# Designing a nanobody against a Nudix hydrolase domain-containing protein

The target is a Nudix hydrolase domain-containing protein from unclassified Candidatus Gracilibacteria.

Target sequence: MHTKLPVAVVSIVIRNNKILLLKRKNTPWMNGYWGVPGGRLDEGESMTIGAIRELQEEVGLKINEKNINFKSIIQHKDDRGERLYFVIEVVDFLGKPINLELEKCEEIKWFALSNLPENITSQVEICLKVIQNKINYMEFGY

Starting nanobody, numbered sequentially: QVQLVETGGGLVQPGGSLRLSCTASGFTSTFDFATWYRQAPGKQRELVAVIFRRKGRTNYTDSVRGRFTISRDNTKNMVYLQMNSLKPEDTAVYYCNVNAAESWGQGTQVTVSS

The structures here are modeled rather than measured, so every effect on binding is a prediction.

## Step 1

What happens when the binder takes D to S at position 32 and F to L at 33 in CDR1, with R to G at 54 and N to Y at 59 in CDR2?

Result: The variant scores far below the starting nanobody, which remains the working design. No reliable pose emerges. Originally, R54 forms salt bridges with target D42 and E57, and N59 hydrogen-bonds to target E101 and the L100 backbone. Glycine cannot form those bridges and tyrosine may crowd the loop, but no mutation is isolated.

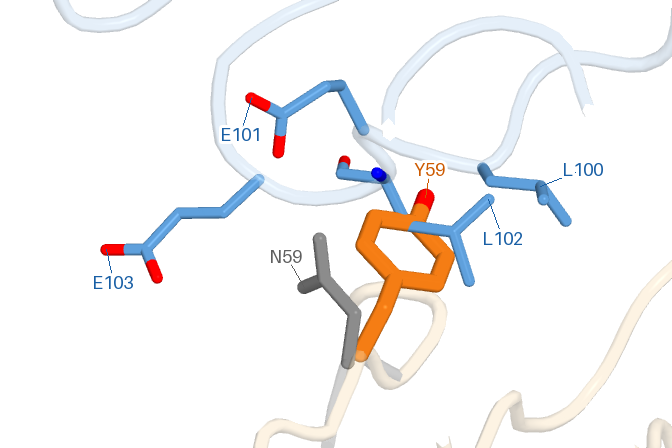
N to Y at 59 on the earlier pose beside target L100 to E103, with the old side chain gray, the new one orange and target residues blue. Dashes in these pictures mark polar contacts in a single prediction; the text counts only contacts that most of the models share.

## Step 2

How does the binder fare with D to M at position 32, F to L at 33, T to R at 35 and F to P at 52?

Result: Predicted binding is much weaker, and the model cannot place the binder. In the working design, F33 and F52 both rest against target L100, which T35 only grazes. Removing both rings and adding a charge nearby probably spoils this hydrophobic contact.

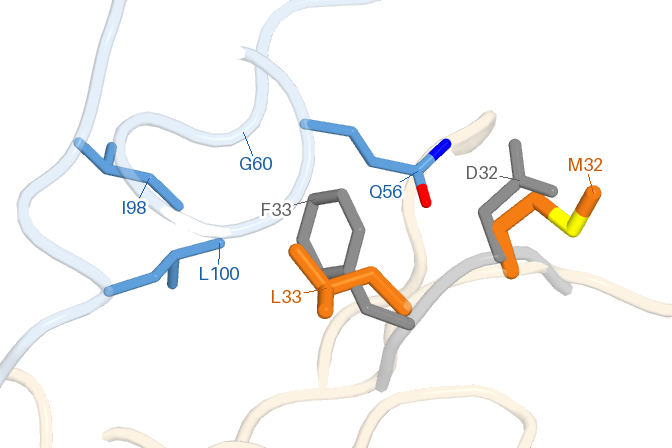
F to L at 33 and D to M at 32 on the earlier pose, near target Q56, G60 and L100.

## Step 3

What does F to G at position 52 do alone?

Result: Predicted affinity decreases sharply, leaving no dependable pose. Binder F52 lies against target L100 and the helix residue E57. Glycine offers no side chain and loosens the backbone, so this single mutation suggests that the ring is an anchor.

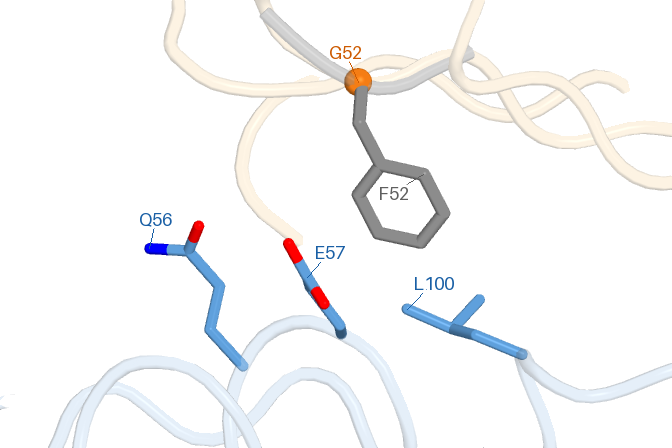
F to G at 52 on the earlier pose, near target Q56, E57 and L100.

## Step 4

What about V to Y at position 50 with F to W at 52, both in CDR2?

Result: This variant is expected to be a much weaker binder, and its placement is uncertain. Binder V50 and F52 both touch target L100. Two larger side chains may overfill that space, though either could be responsible.

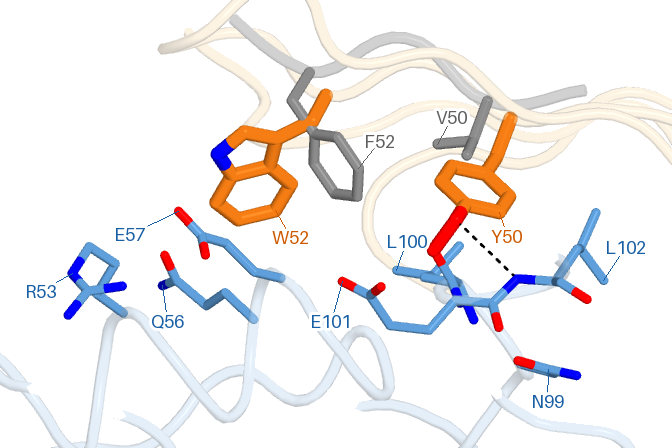
F to W at 52 and V to Y at 50, near target E57, L100 and L102.

## Step 5

What follows from F to Y at position 33, F to W at 52, R to L at 54 and R to T at 57?

Result: The variant scores far below the working design and finds no convincing pose. Binder R54 and R57 both pair with target E57, and neither replacement is charged. Tryptophan at 52 also recurs, so bulk and lost charge are both possible causes.

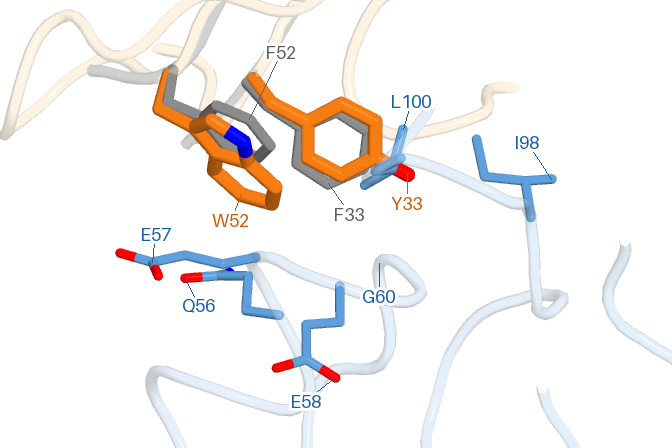
F to W at 52 and F to Y at 33, near target Q56, E57, G60 and L100.

## Step 6

Where do D to T at position 32, F to V at 33, R to Q at 57 and N to L at 59 lead?

Result: Predicted binding is far weaker, with no settled pose. Valine is smaller than the ring that covers target Q56, G60 and L100. Glutamine cannot form a salt bridge with target E57, and leucine cannot make the side-chain hydrogen bonds of binder N59. Any of these losses could matter.

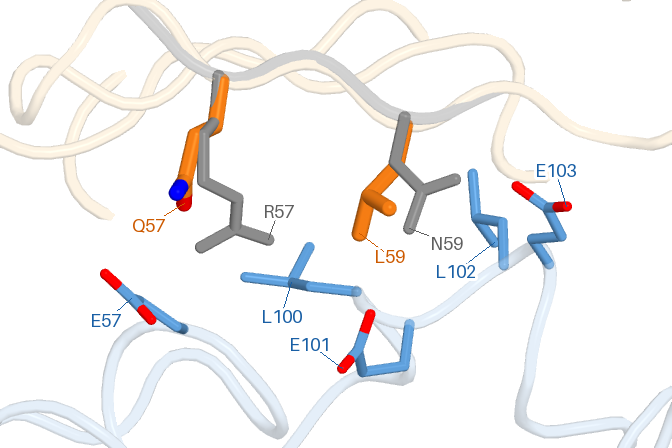
N to L at 59 and R to Q at 57 on the earlier pose, near target E57, L100 and E101.

## Step 7

How do D to T at position 32, F to Q at 33, F to H at 52 and R to N at 57 work together?

Result: Predicted affinity decreases greatly, and the pose is unresolved. Both phenylalanines beside target L100 become polar, and a positive partner for target E57 disappears. Polar groups are probably poor cover for a leucine.

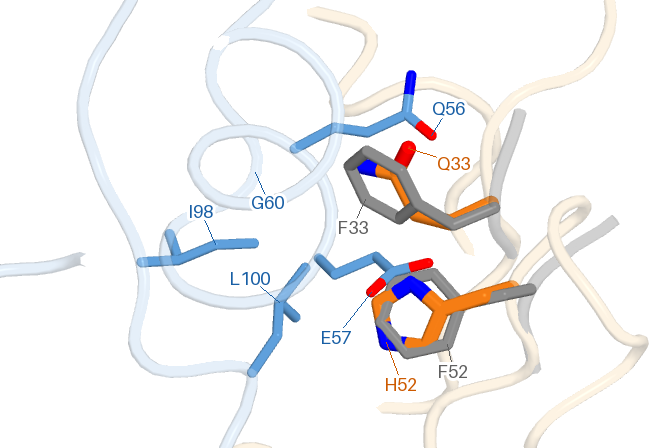
F to Q at 33 and F to H at 52 on the earlier pose, near target Q56, E57 and L100.

## Step 8

What comes of T to R at position 35, V to N at 50, F to H at 52 and N to D at 59?

Result: The variant scores far below the working design, without a trustworthy pose. All four original residues lie near target L100, whose surroundings would become more polar. Aspartate at 59 may also repel target E101, to which the asparagine hydrogen-bonds.

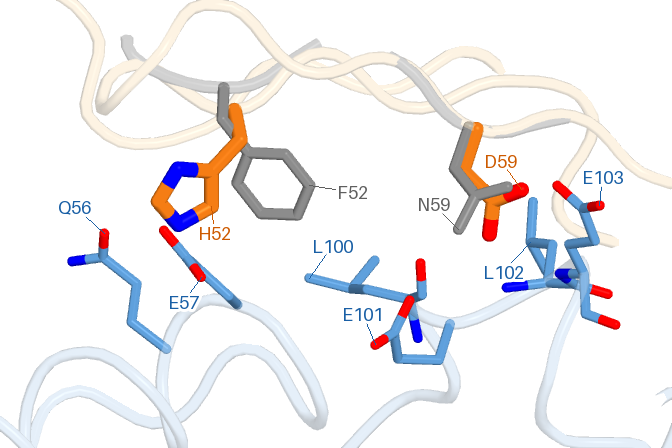
N to D at 59 and F to H at 52 on the earlier pose, near target E57, L100 and E101.

## Step 9

What is the effect of V to E at position 50 with F to R at 52?

Result: A much weaker binder is expected, and the model settles on no pose. Arginine could in principle pair with target E57, but both original residues shield target L100. Burying charges against that leucine is likely costly.

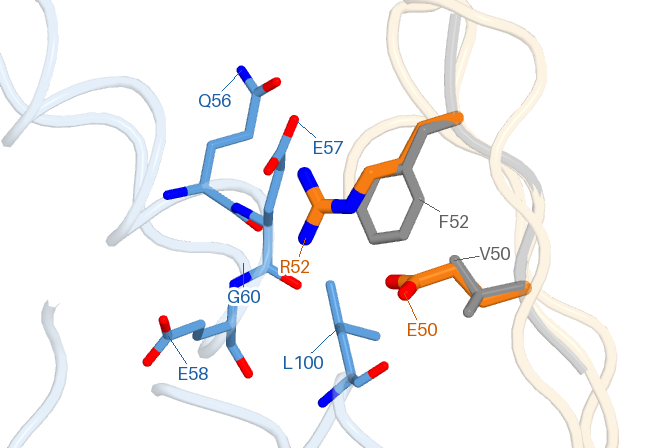
F to R at 52 and V to E at 50 on the earlier pose, near target E57 and L100.

## Step 10

How does F to N at position 33 combine with R to I at 54?

Result: Predicted binding is much weaker, with the binder's position in doubt. Asparagine gives up the ring over target G60 and L100, while isoleucine offers nothing polar to target D42 or E57. The two effects cannot be separated.

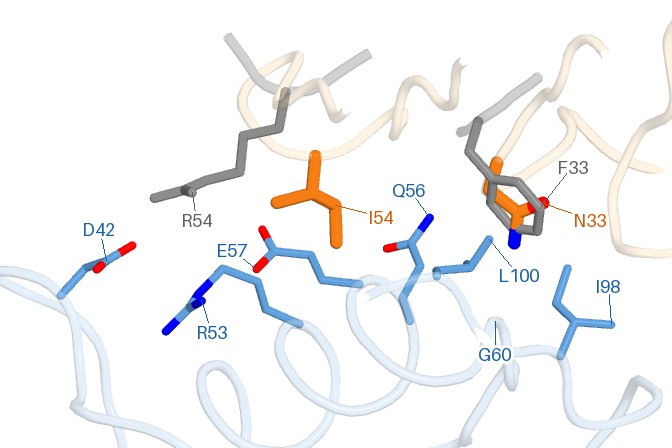
F to N at 33 and R to I at 54, near target D42, E57, G60 and L100.

## Step 11

What does D to S at position 32 do by itself?

Result: The variant scores below the working design. Binder D32 rests on target Q56, whereas S32 hydrogen-bonds to target E45 and R53 in a different pose. New hydrogen bonds need not be a gain when the whole binder shifts, and aspartate may help hold the original arrangement.

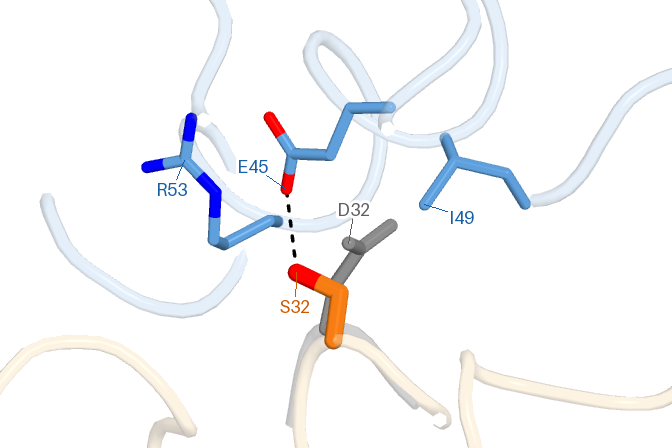
D to S at 32, with the old binder laid onto the new pose, near target E45, I49 and R53.

## Step 12

What happens with F to Y at position 33 and R to K at 57?

Result: Predicted affinity is essentially unchanged, so the working design stays. Binder Y33 keeps target G60 and L100 and trades Q56 for I98, while K57 retains the salt bridge to target E57. Preserving the ring and the charge appears sufficient here.

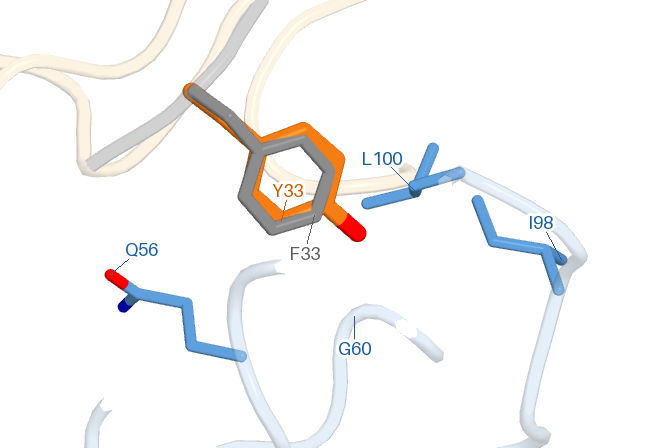
F to Y at 33, near target Q56, G60, I98 and L100.

## Step 13

What if D to S at position 32 comes with R to H at 57?

Result: Predicted affinity decreases steeply, and no credible pose remains. The drop exceeds that with S32 alone, which implicates the histidine. Short and mostly neutral, it probably cannot sustain the salt bridge to target E57.

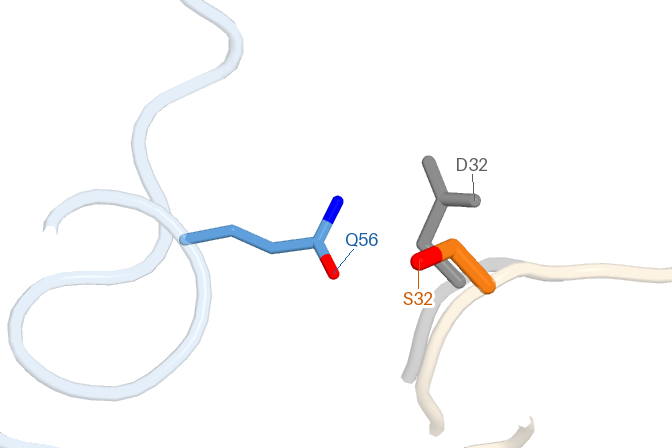
D to S at 32 on the earlier pose, near target Q56.

## Step 14

What does A to Q at position 100, in CDR3, do?

Result: The variant scores above the working design and replaces it. The alanine has no lasting target contact. Binder Q100 hydrogen-bonds to the backbone of target G60 and K96 and leans on I98, so its length and amide seem well suited to these loops. Binder R57 also gains a salt bridge to target E101.

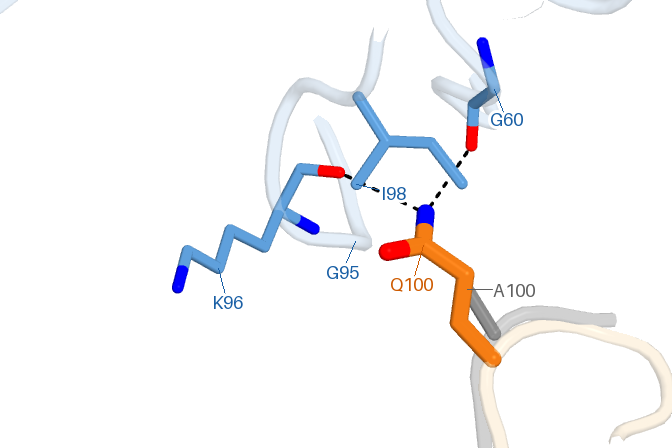
A to Q at 100, near target G60, G95, K96 and I98.

## Step 15

With Q100 in place, what follows from R to Y at position 54 and N to D at 99?

Result: Predicted binding is stronger, and both mutations join the working design. Binder R54 pairs with target D42 and E57 but sits close to the positive R53. Y54 hydrogen-bonds to D42 and lies against R53, plausibly relieving repulsion, while binder R57 switches a salt bridge from target E101 to D42. Position 99 makes no consistent contact before or after, but its contribution cannot be excluded.

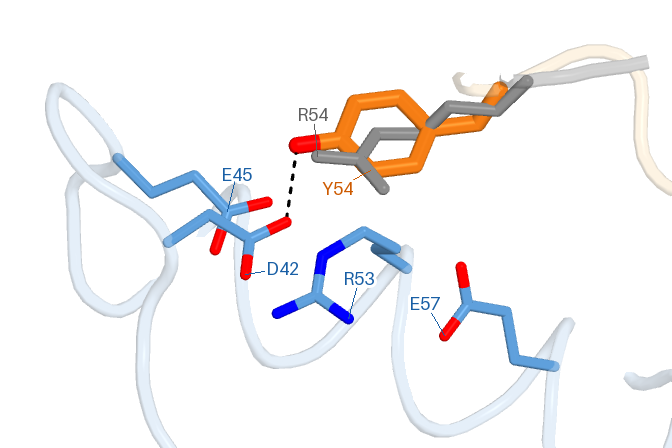
R to Y at 54, near target D42, E45, R53 and E57.

## Step 16

How does A to P at position 101, also in CDR3, compare?

Result: The variant scores about level with the working design and is not kept. Unlike the alanine, P101 touches target I98, but binder Q100 moves its packing from I98 to G95. The contacts seem to be exchanged rather than added.

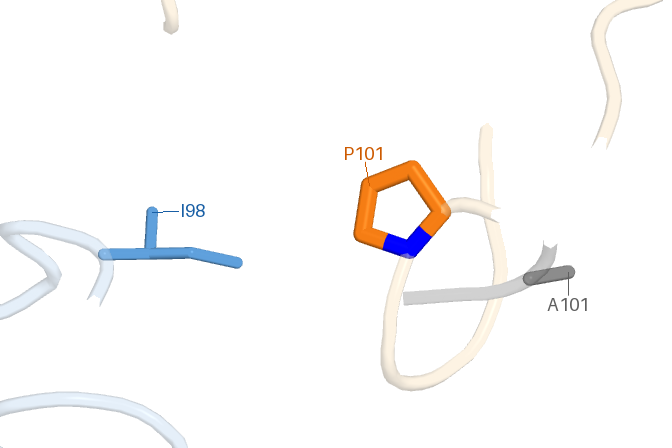
A to P at 101, beside target I98.

## Step 17

What happens with F to W at position 33, A to G at 34, R to K at 57 and A to P at 101?

Result: Predicted affinity increases, and all four mutations are carried forward. Binder W33 keeps target Q56, G60 and L100 and extends to K62, which also gains a salt bridge with binder D32. Binder K57 pairs with target E57 and E101 instead of D42 and E57, away from the like-charged R53. P101 takes over target I98 from Q100, and G34 makes no regular contact. The broader ring is a plausible contributor, but the gain belongs to the group.

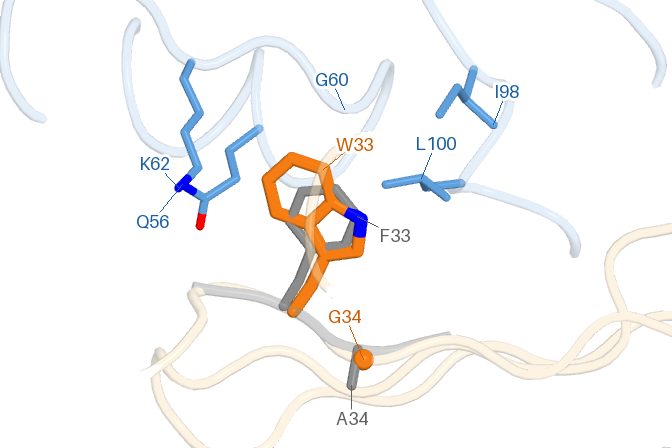
F to W at 33 and A to G at 34, near target Q56, G60, K62, I98 and L100.

## What this target wants from a binder

The best design combines steps 14, 15 and 17. It has a confidently modeled interface and is expected to be a much stronger binder than the starting nanobody.

Final sequence: QVQLVETGGGLVQPGGSLRLSCTASGFTSTFDWGTWYRQAPGKQRELVAVIFRYKGKTNYTDSVRGRFTISRDNTKNMVYLQMNSLKPEDTAVYYCNVDQPESWGQGTQVTVSS

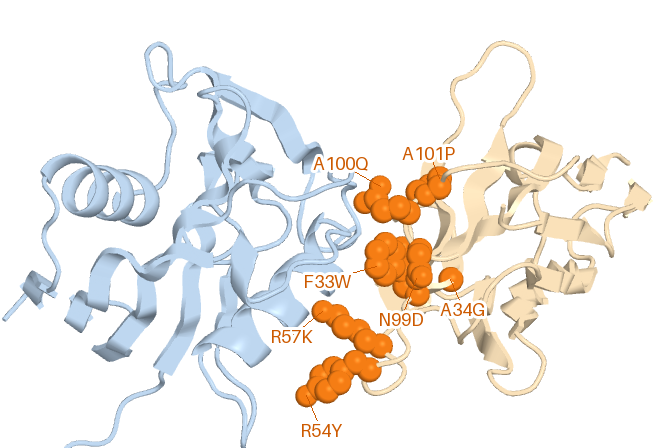
The final complex, with the target pale blue, the binder pale orange and side chains that differ from the start as orange spheres.

The predictions favor hydrophobic cover for target L100: an aromatic ring at binder position 33, phenylalanine at 52, valine at 50 and the framework's L47. Around it, they favor hydrogen bonds to target backbone from binder N59 and Q100, the latter being the only gain traced to a single mutation.

At the edges, the models favor complementary charges. Lysine or arginine at binder position 57 meets target E57, and binder K55 meets target D42. Binder D32 and D99 both pair with target K62 in the final model, while the framework's D62 and R65 pair with target K25 and E103. At binder position 54, neutral tyrosine appears to suit the mixed charges of target D42 and R53.

The predictions argue against glycine at binder position 52 and serine at 32. With less certainty, because these mutations come in groups, they also disfavor other replacements at 50, 52 and 59, nonaromatic residues at 33, and losing the positive charge at 57.